User: A phenylalanine on a helix of my target, a PUA domain-containing protein, sits at the center of a minibinder's site. How do the two proteins meet?

Target: MPHNRNLSARKLWIAFAAQHSGSVVVDDGARTALIERNTSLLHAGIVEVHGDFVAGDTVEIKDMRDVVFARGMVSVDAVQASAAAGRHSSELPDGVVTELVHRDDLVILLNTK

Starting binder: QILKIIFSENTDDRAKEILIDFIKRFPKKFSDVESIEPLEFLKDGDGDEIIKLRVKIKGKYYDYFLLYEKDSDEFEFYRLNENGELEEIELN

Co-folded model of the target and the binder:
Amino acid sequence: MPHNRNLSARKLWIAFAAQHSGSVVVDDGARTALIERNTSLLHAGIVEVHGDFVAGDTVEIKDMRDVVFARGMVSVDAVQASAAAGRHSSELPDGVVTELVHRDDLVILLNTK
Amino acid sequence: QILKIIFSENTDDRAKEILIDFIKRFPKKFSDVESIEPLEFLKDGDGDEIIKLRVKIKGKYYDYFLLYEKDSDEFEFYRLNENGELEEIELN
């Protein structure tokens, strides 16, 4: 896909400049999908939600061993993220998007382990 | 002056490769640069690779950000300005 410079600046902001307002813990399947297949983070892959955030805030994304491996901008607030956590799209109320974090709003930390 | 590239034991080999390629491609951008150190290495959802750099110029340290787009083989280069905003640096 062609590169978009406005998207590059947005990703750099998410990675380095935005204040991180909480965190989510994801299961192993979601971690693999994010790292290897460049997918969005779906509510179905979320195990825990921590902190207070609103839609448009940036959060840290952690694996099951509590290691931060990604950062991303959330589509919903912490209350809705907690209620939706672990639910597949068929289990969500009408109008609730399936992604907590869209792939365009996500960066993966490559030098963390 | 001689540019000093600082790698730590934990610096990813791919990040080293990208930074060296960038310096070779745009050597005039480094004429006033005393040192460069890669601090963080990230990948976005499109697979573009991002390196946070600590750059020393005239005795002071600055945060710069290097983005490499693999599909186009192009670099983008940014810094934080005095207002904390990202500012793209032209490479031509």

Reply: That residue is the target's F16, surrounded by the binder's E40, L42, I50, K52 and F65. The binder's second strand pairs with the target backbone at I108 and L110, while its acidic side chains meet the target's R5, K11, R71 and R103. All structures here are computed, so every effect on binding is a prediction, not a measurement.

User: What does E88R do in the binder's sixth strand?

Reply: Computed binding stays about level. E88 rests against the target's R5 and forms a salt bridge with it, whereas arginine only grazes the target's N4, so that bridge seems dispensable. The starting binder remains the parent sequence, the design on which the next mutant is built.

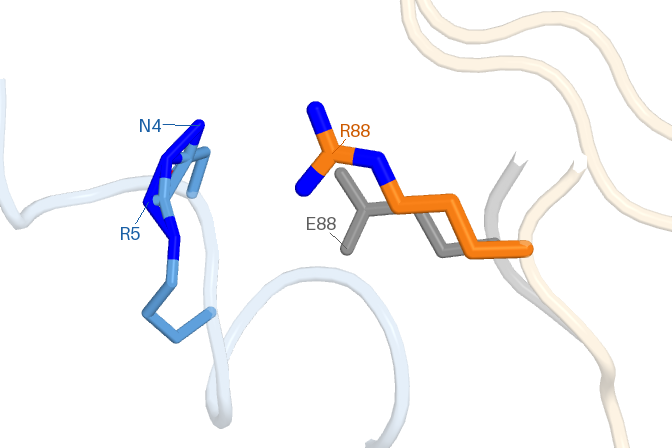
E88R near the target's N4 and R5, with the old side chain gray, the new one orange and target residues blue. Here and below, any dashes link polar atoms that lie close in one sampled model; the discussion ignores those that don't recur across predictions.

User: And D44E, in the second strand?

Reply: The modelled interface deteriorates, so D44 stays. Aspartate forms a salt bridge with the target's K11. Glutamate has the same charge and a longer reach, but this mutant cannot be placed reliably, leaving the cause uncertain.

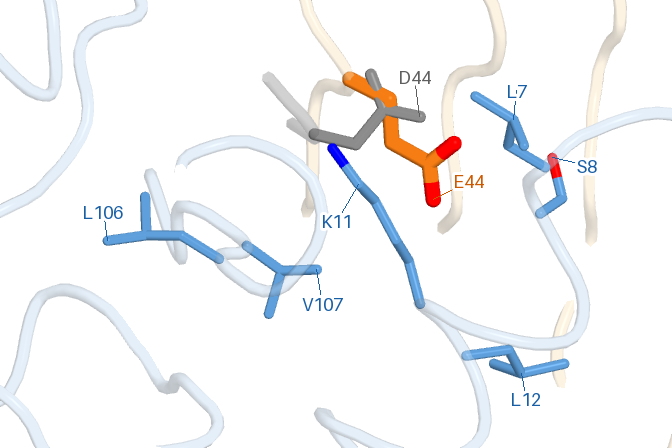
D44E with the target's S8, K11 and V107.

User: What about E40K in the second strand, with E76W and Y78M in the fifth?

Reply: This mutant is a predicted loss and is dropped. In the parent sequence, E40 and E76 pair with the target's R71 and R5, and Y78 lies against its L12. Removing those acids may cost attraction, but the mutant's geometry is too uncertain to tell.

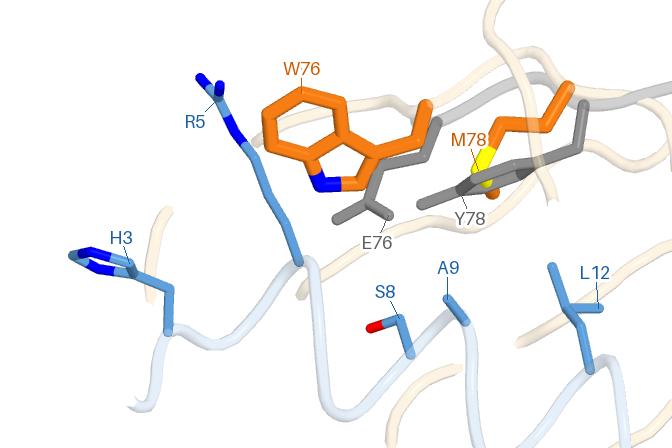
E76W and Y78M beside the target's R5, S8 and L12.

User: How do the strand changes K43V, E69Y and L86R fare together?

Reply: They are disfavored by the calculation and set aside. Originally, K43 hydrogen-bonds to the target's I35 backbone, E69 to its H3, and L86 covers its A9, L12 and W13. Arginine may suit that nonpolar patch poorly, though there is no dependable model of the new contacts and no change is isolated.

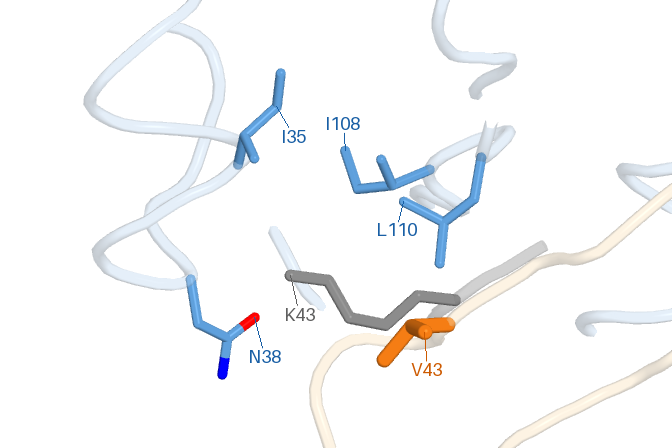
K43V among the target's I35, N38, I108 and L110.

User: Does L42M, in the second strand, make a difference?

Reply: The prediction is essentially unchanged. Like leucine, methionine touches the target's F16, V107 and L109, and it trades I108 for A15 and R71. Either hydrophobic side chain seems to fit, and L42 stays.

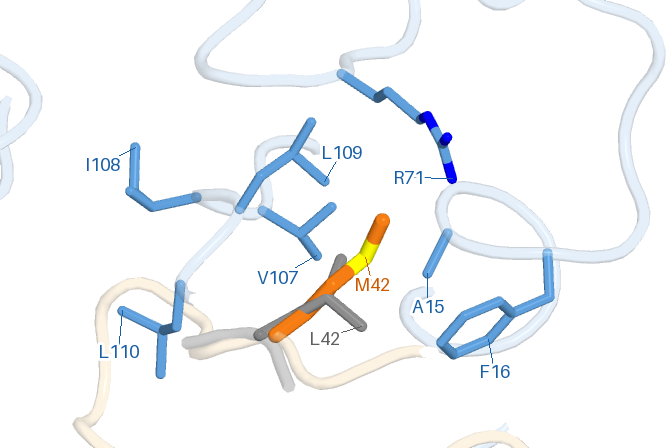
L42M with the target's A15, F16, R71 and V107.

User: What happens next door with K43R?

Reply: Computed binding goes up, and this mutant becomes the parent sequence. Arginine keeps lysine's hydrogen bond to the target's I35 backbone and the pairing with I108. It adds bonds to the target's L34 backbone and N38, plus packing against I108. Its broad guanidinium group probably reaches acceptors that lysine cannot bridge.

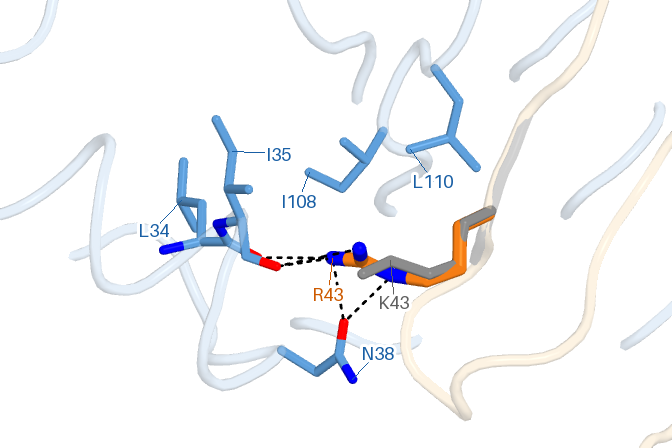
K43R beside the target's L34, I35, N38 and I108.

User: And Y78W, in the fifth strand?

Reply: That is a large predicted gain, and it is carried forward. Tyrosine contacts the target's L12, while tryptophan spreads across its S8, A9 and L12. The larger ring likely covers this face of the helix more fully.

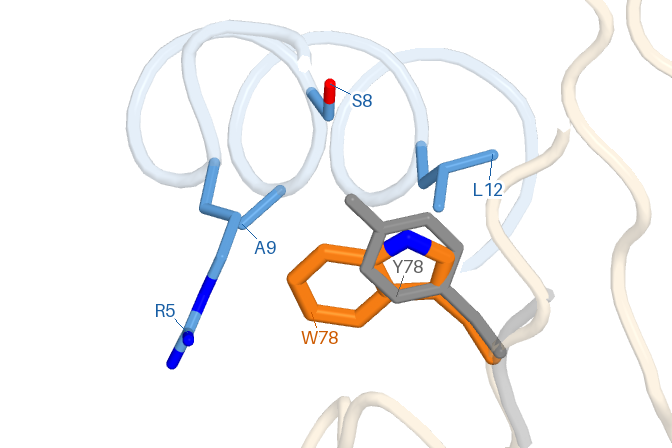
Y78W against the target's S8, A9 and L12.

User: What about E40W together with G45W, in the loop after the second strand?

Reply: The modelled interface deteriorates sharply, and neither is kept. W40 still touches the target's F16 but gives up the R71 salt bridge. W45 replaces glycine's backbone bond to the target's R103 with packing against N38, R103 and L106. The binder's R43 also loses its bonds to the target's I35 and I108, suggesting that added bulk displaces the strand.

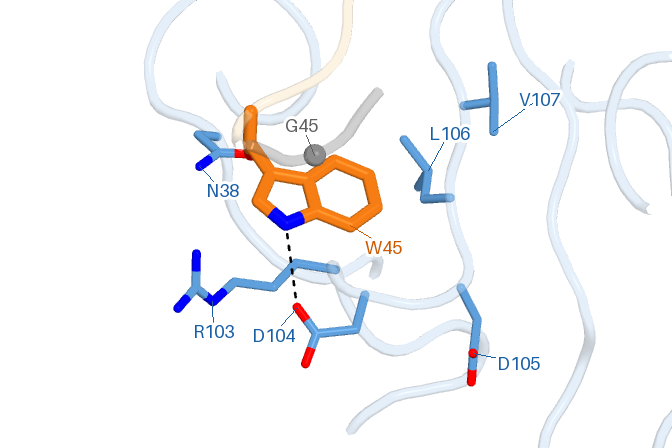
G45W near the target's N38, R103 and L106.

User: How about F41H and D44N in the second strand, plus L67F in the fourth?

Reply: The calculation strongly disfavors this mutant, so the parent sequence stands. H41 retains backbone pairing with the target's L110 but not N111, and neutral N44 touches the target's K11 without a salt bridge. F67 reaches the target's L12 as well as S8, while the binder's W78 loses contact with that serine. Any of these could contribute.

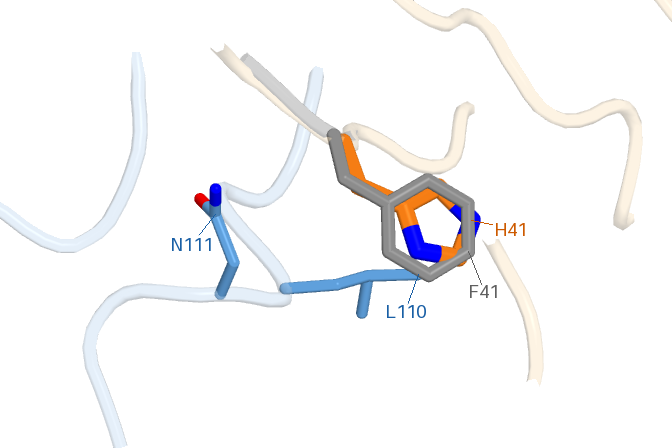
F41H alongside the target's L110 and N111.

User: What do I50L and K52S do in the third strand?

Reply: The modelled interface improves, and both enter the parent sequence. Each position still touches the target's F16, though residue 50 lets go of L12. The binder's L42 gains contact with the target's A15 and I108, and the backbone bonding to the target's N111 shifts to the binder's L39. The sheet may settle differently around F16, but neither change can be credited alone.

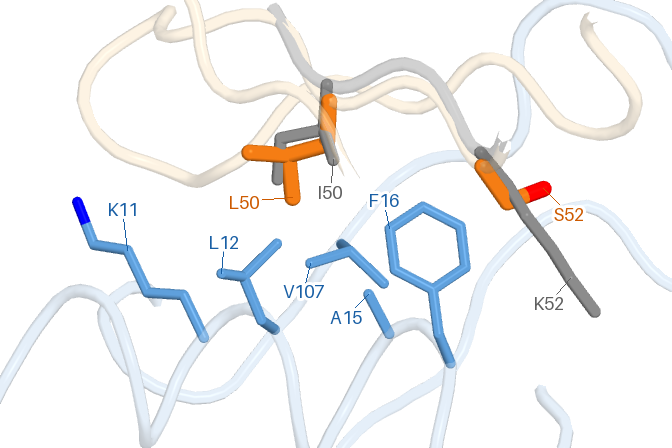
I50L and K52S near the target's L12, A15 and F16.

User: And the binder loop changes S8A and G45A, with D73G in the fifth strand?

Reply: Together they give a predicted gain and are carried forward. A45 keeps the backbone bond to the target's R103 and now also packs against it. Binder positions 8 and 73 make no lasting target contact before or after. The added methyl at 45 is a plausible cause, although it is not tested alone.

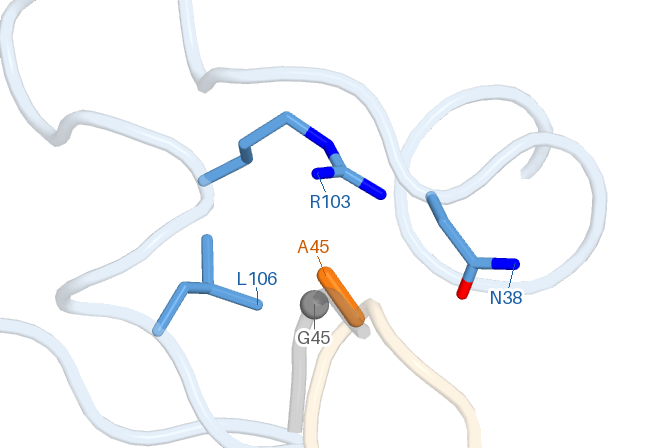
G45A with the target's N38, R103 and L106.

User: What follows from R43D?

Reply: Computed binding goes down steeply, so R43 stays. Aspartate still touches the target's L110 but loses the hydrogen bonds to I35, N38 and I108, and the binder's F41 comes away from L110. A short acid cannot donate arginine's side-chain bonds, which probably loosens the strand pairing.

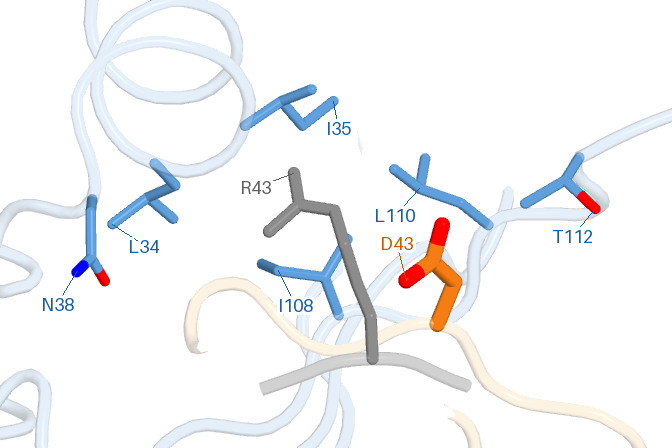
R43D among the target's I35, N38, I108 and L110.

User: How does F65M, in the fourth strand, compare?

Reply: It is disfavored by the calculation and dropped. Phenylalanine meets the target's F16, and methionine additionally reaches L12 and A15. However, the binder's E40 and L42 lose F16 as its L80 and L86 pick it up. The aromatic ring may hold F16 in a better arrangement.

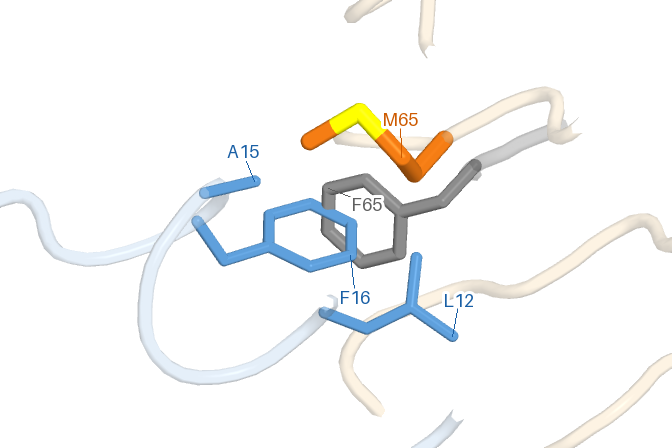
F65M beside the target's L12, A15 and F16.

User: What does L42M do in the current parent sequence?

Reply: Computed binding again holds steady, and leucine is retained. Methionine keeps the target's A15, F16, V107 and L109 while exchanging I108 for R71, consistent with a pocket that accepts either shape.

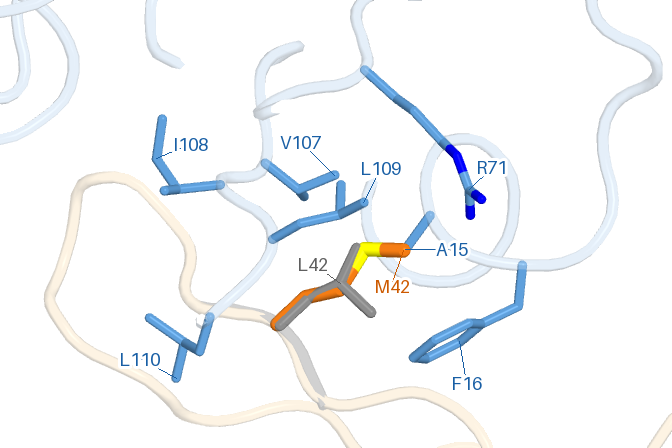
L42M with the target's F16, R71, I108 and L109.

User: What about D44N, D46S and L50E, in and around the loop between the second and third strands?

Reply: The result is a large predicted loss, and none is kept. N44 loses the salt bridge to the target's K11, and S46 those to K11 and R103. E50 puts a charge against the target's nonpolar L12 and F16. Weaker attraction and the cost of burying an acid may both matter.

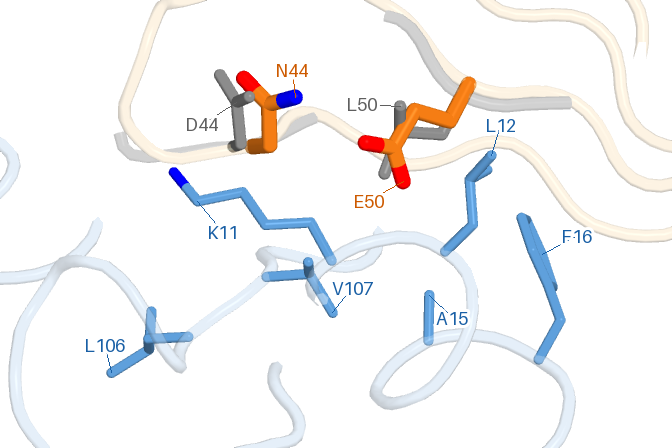
L50E and D44N near the target's K11, L12 and F16.

User: And A45D in that loop?

Reply: The modelled interface deteriorates, so alanine stays. D45 gains a salt bridge to the target's K11, but the binder's D46 loses its own, and the backbone bond to the target's R103 disappears. The new acid also lies near the target's D104, which may repel it.

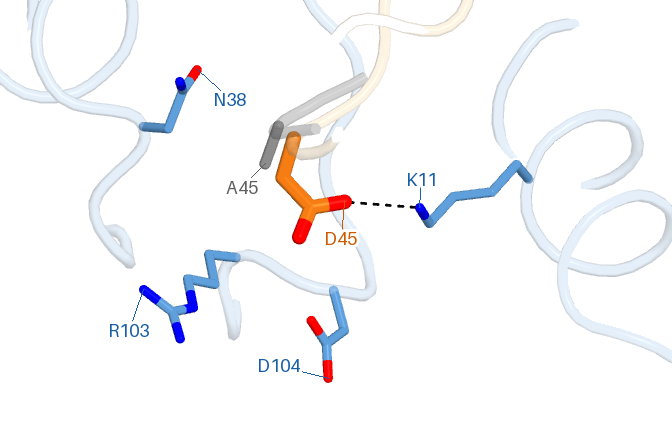
A45D with the target's K11, R103 and D104.

User: What does the neighboring change D46N do?

Reply: It is roughly neutral in the calculation, and D46 is retained. The salt bridges to the target's K11 and R103 give way to glancing contacts. Why losing them costs so little is not clear from the contacts.

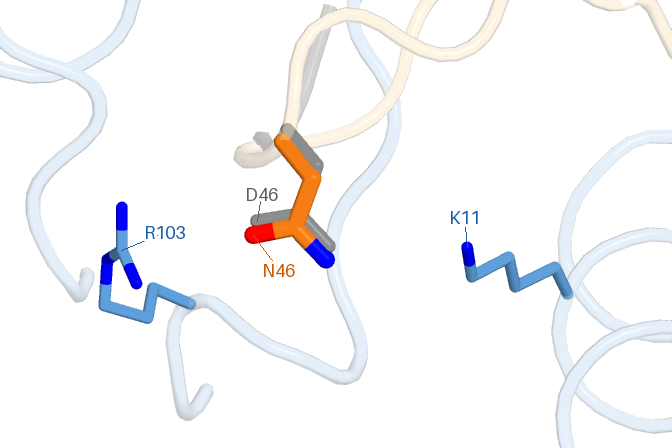
D46N beside the target's K11 and R103.

User: How do F41P, A45Y and E69D fare?

Reply: Computed binding goes down a long way, and the mutant is discarded. P41 keeps its contacts with the target's L110, although proline can strain a strand. Y45 lies against the target's R103 and D104, its backbone bond moving from R103 to N38, and the shorter D69 scarcely reaches the target's H3. Their effects cannot be separated.

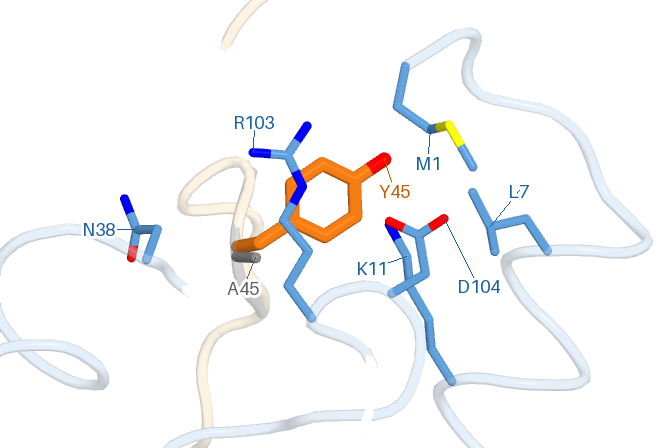
A45Y near the target's N38, R103 and D104.

User: Which design comes out best overall?

Reply: It is the binder carrying S8A, K43R, G45A, I50L, K52S, D73G and Y78W, a large predicted gain over the start, with a confidently modelled interface.

Final binder: QILKIIFAENTDDRAKEILIDFIKRFPKKFSDVESIEPLEFLRDADGDELISLRVKIKGKYYDYFLLYEKDSGEFEFWRLNENGELEEIELN

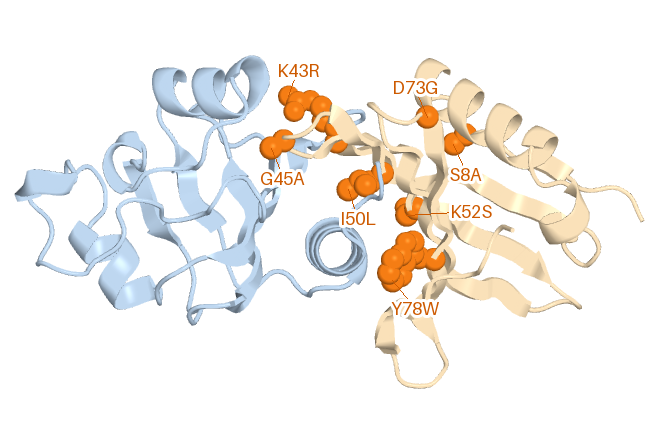
The final complex, with the target pale blue, the binder pale orange and side chains that differ from the start as orange spheres.

User: So what does this target want from a binder?

Reply: The predictions favor a strand paired through binder positions 41 and 43 with the target's L110 and I108. Arginine is preferred at 43, where it bonds to the target's I35 and N38, and tryptophan at 78, over the target's A9 and L12. Those choices are each supported by a single change.

Around the target's F16, the predictions favor phenylalanine at binder position 65, leucine or methionine at 42, and L50 with S52 as a pair. Aspartate at 44 suits the target's K11, and a small residue such as alanine appears to suit 45, beside the target's R103. The salt bridges from binder positions 46 and 88 seem individually optional.

The changes to avoid in the binder are aspartate at 43 or 45, glutamate at 44 and methionine at 65. Bulky rings at 45, charges at 50 or 86, and replacements of E40 or F41 are also suspect, though they are disfavored only in combination with other changes.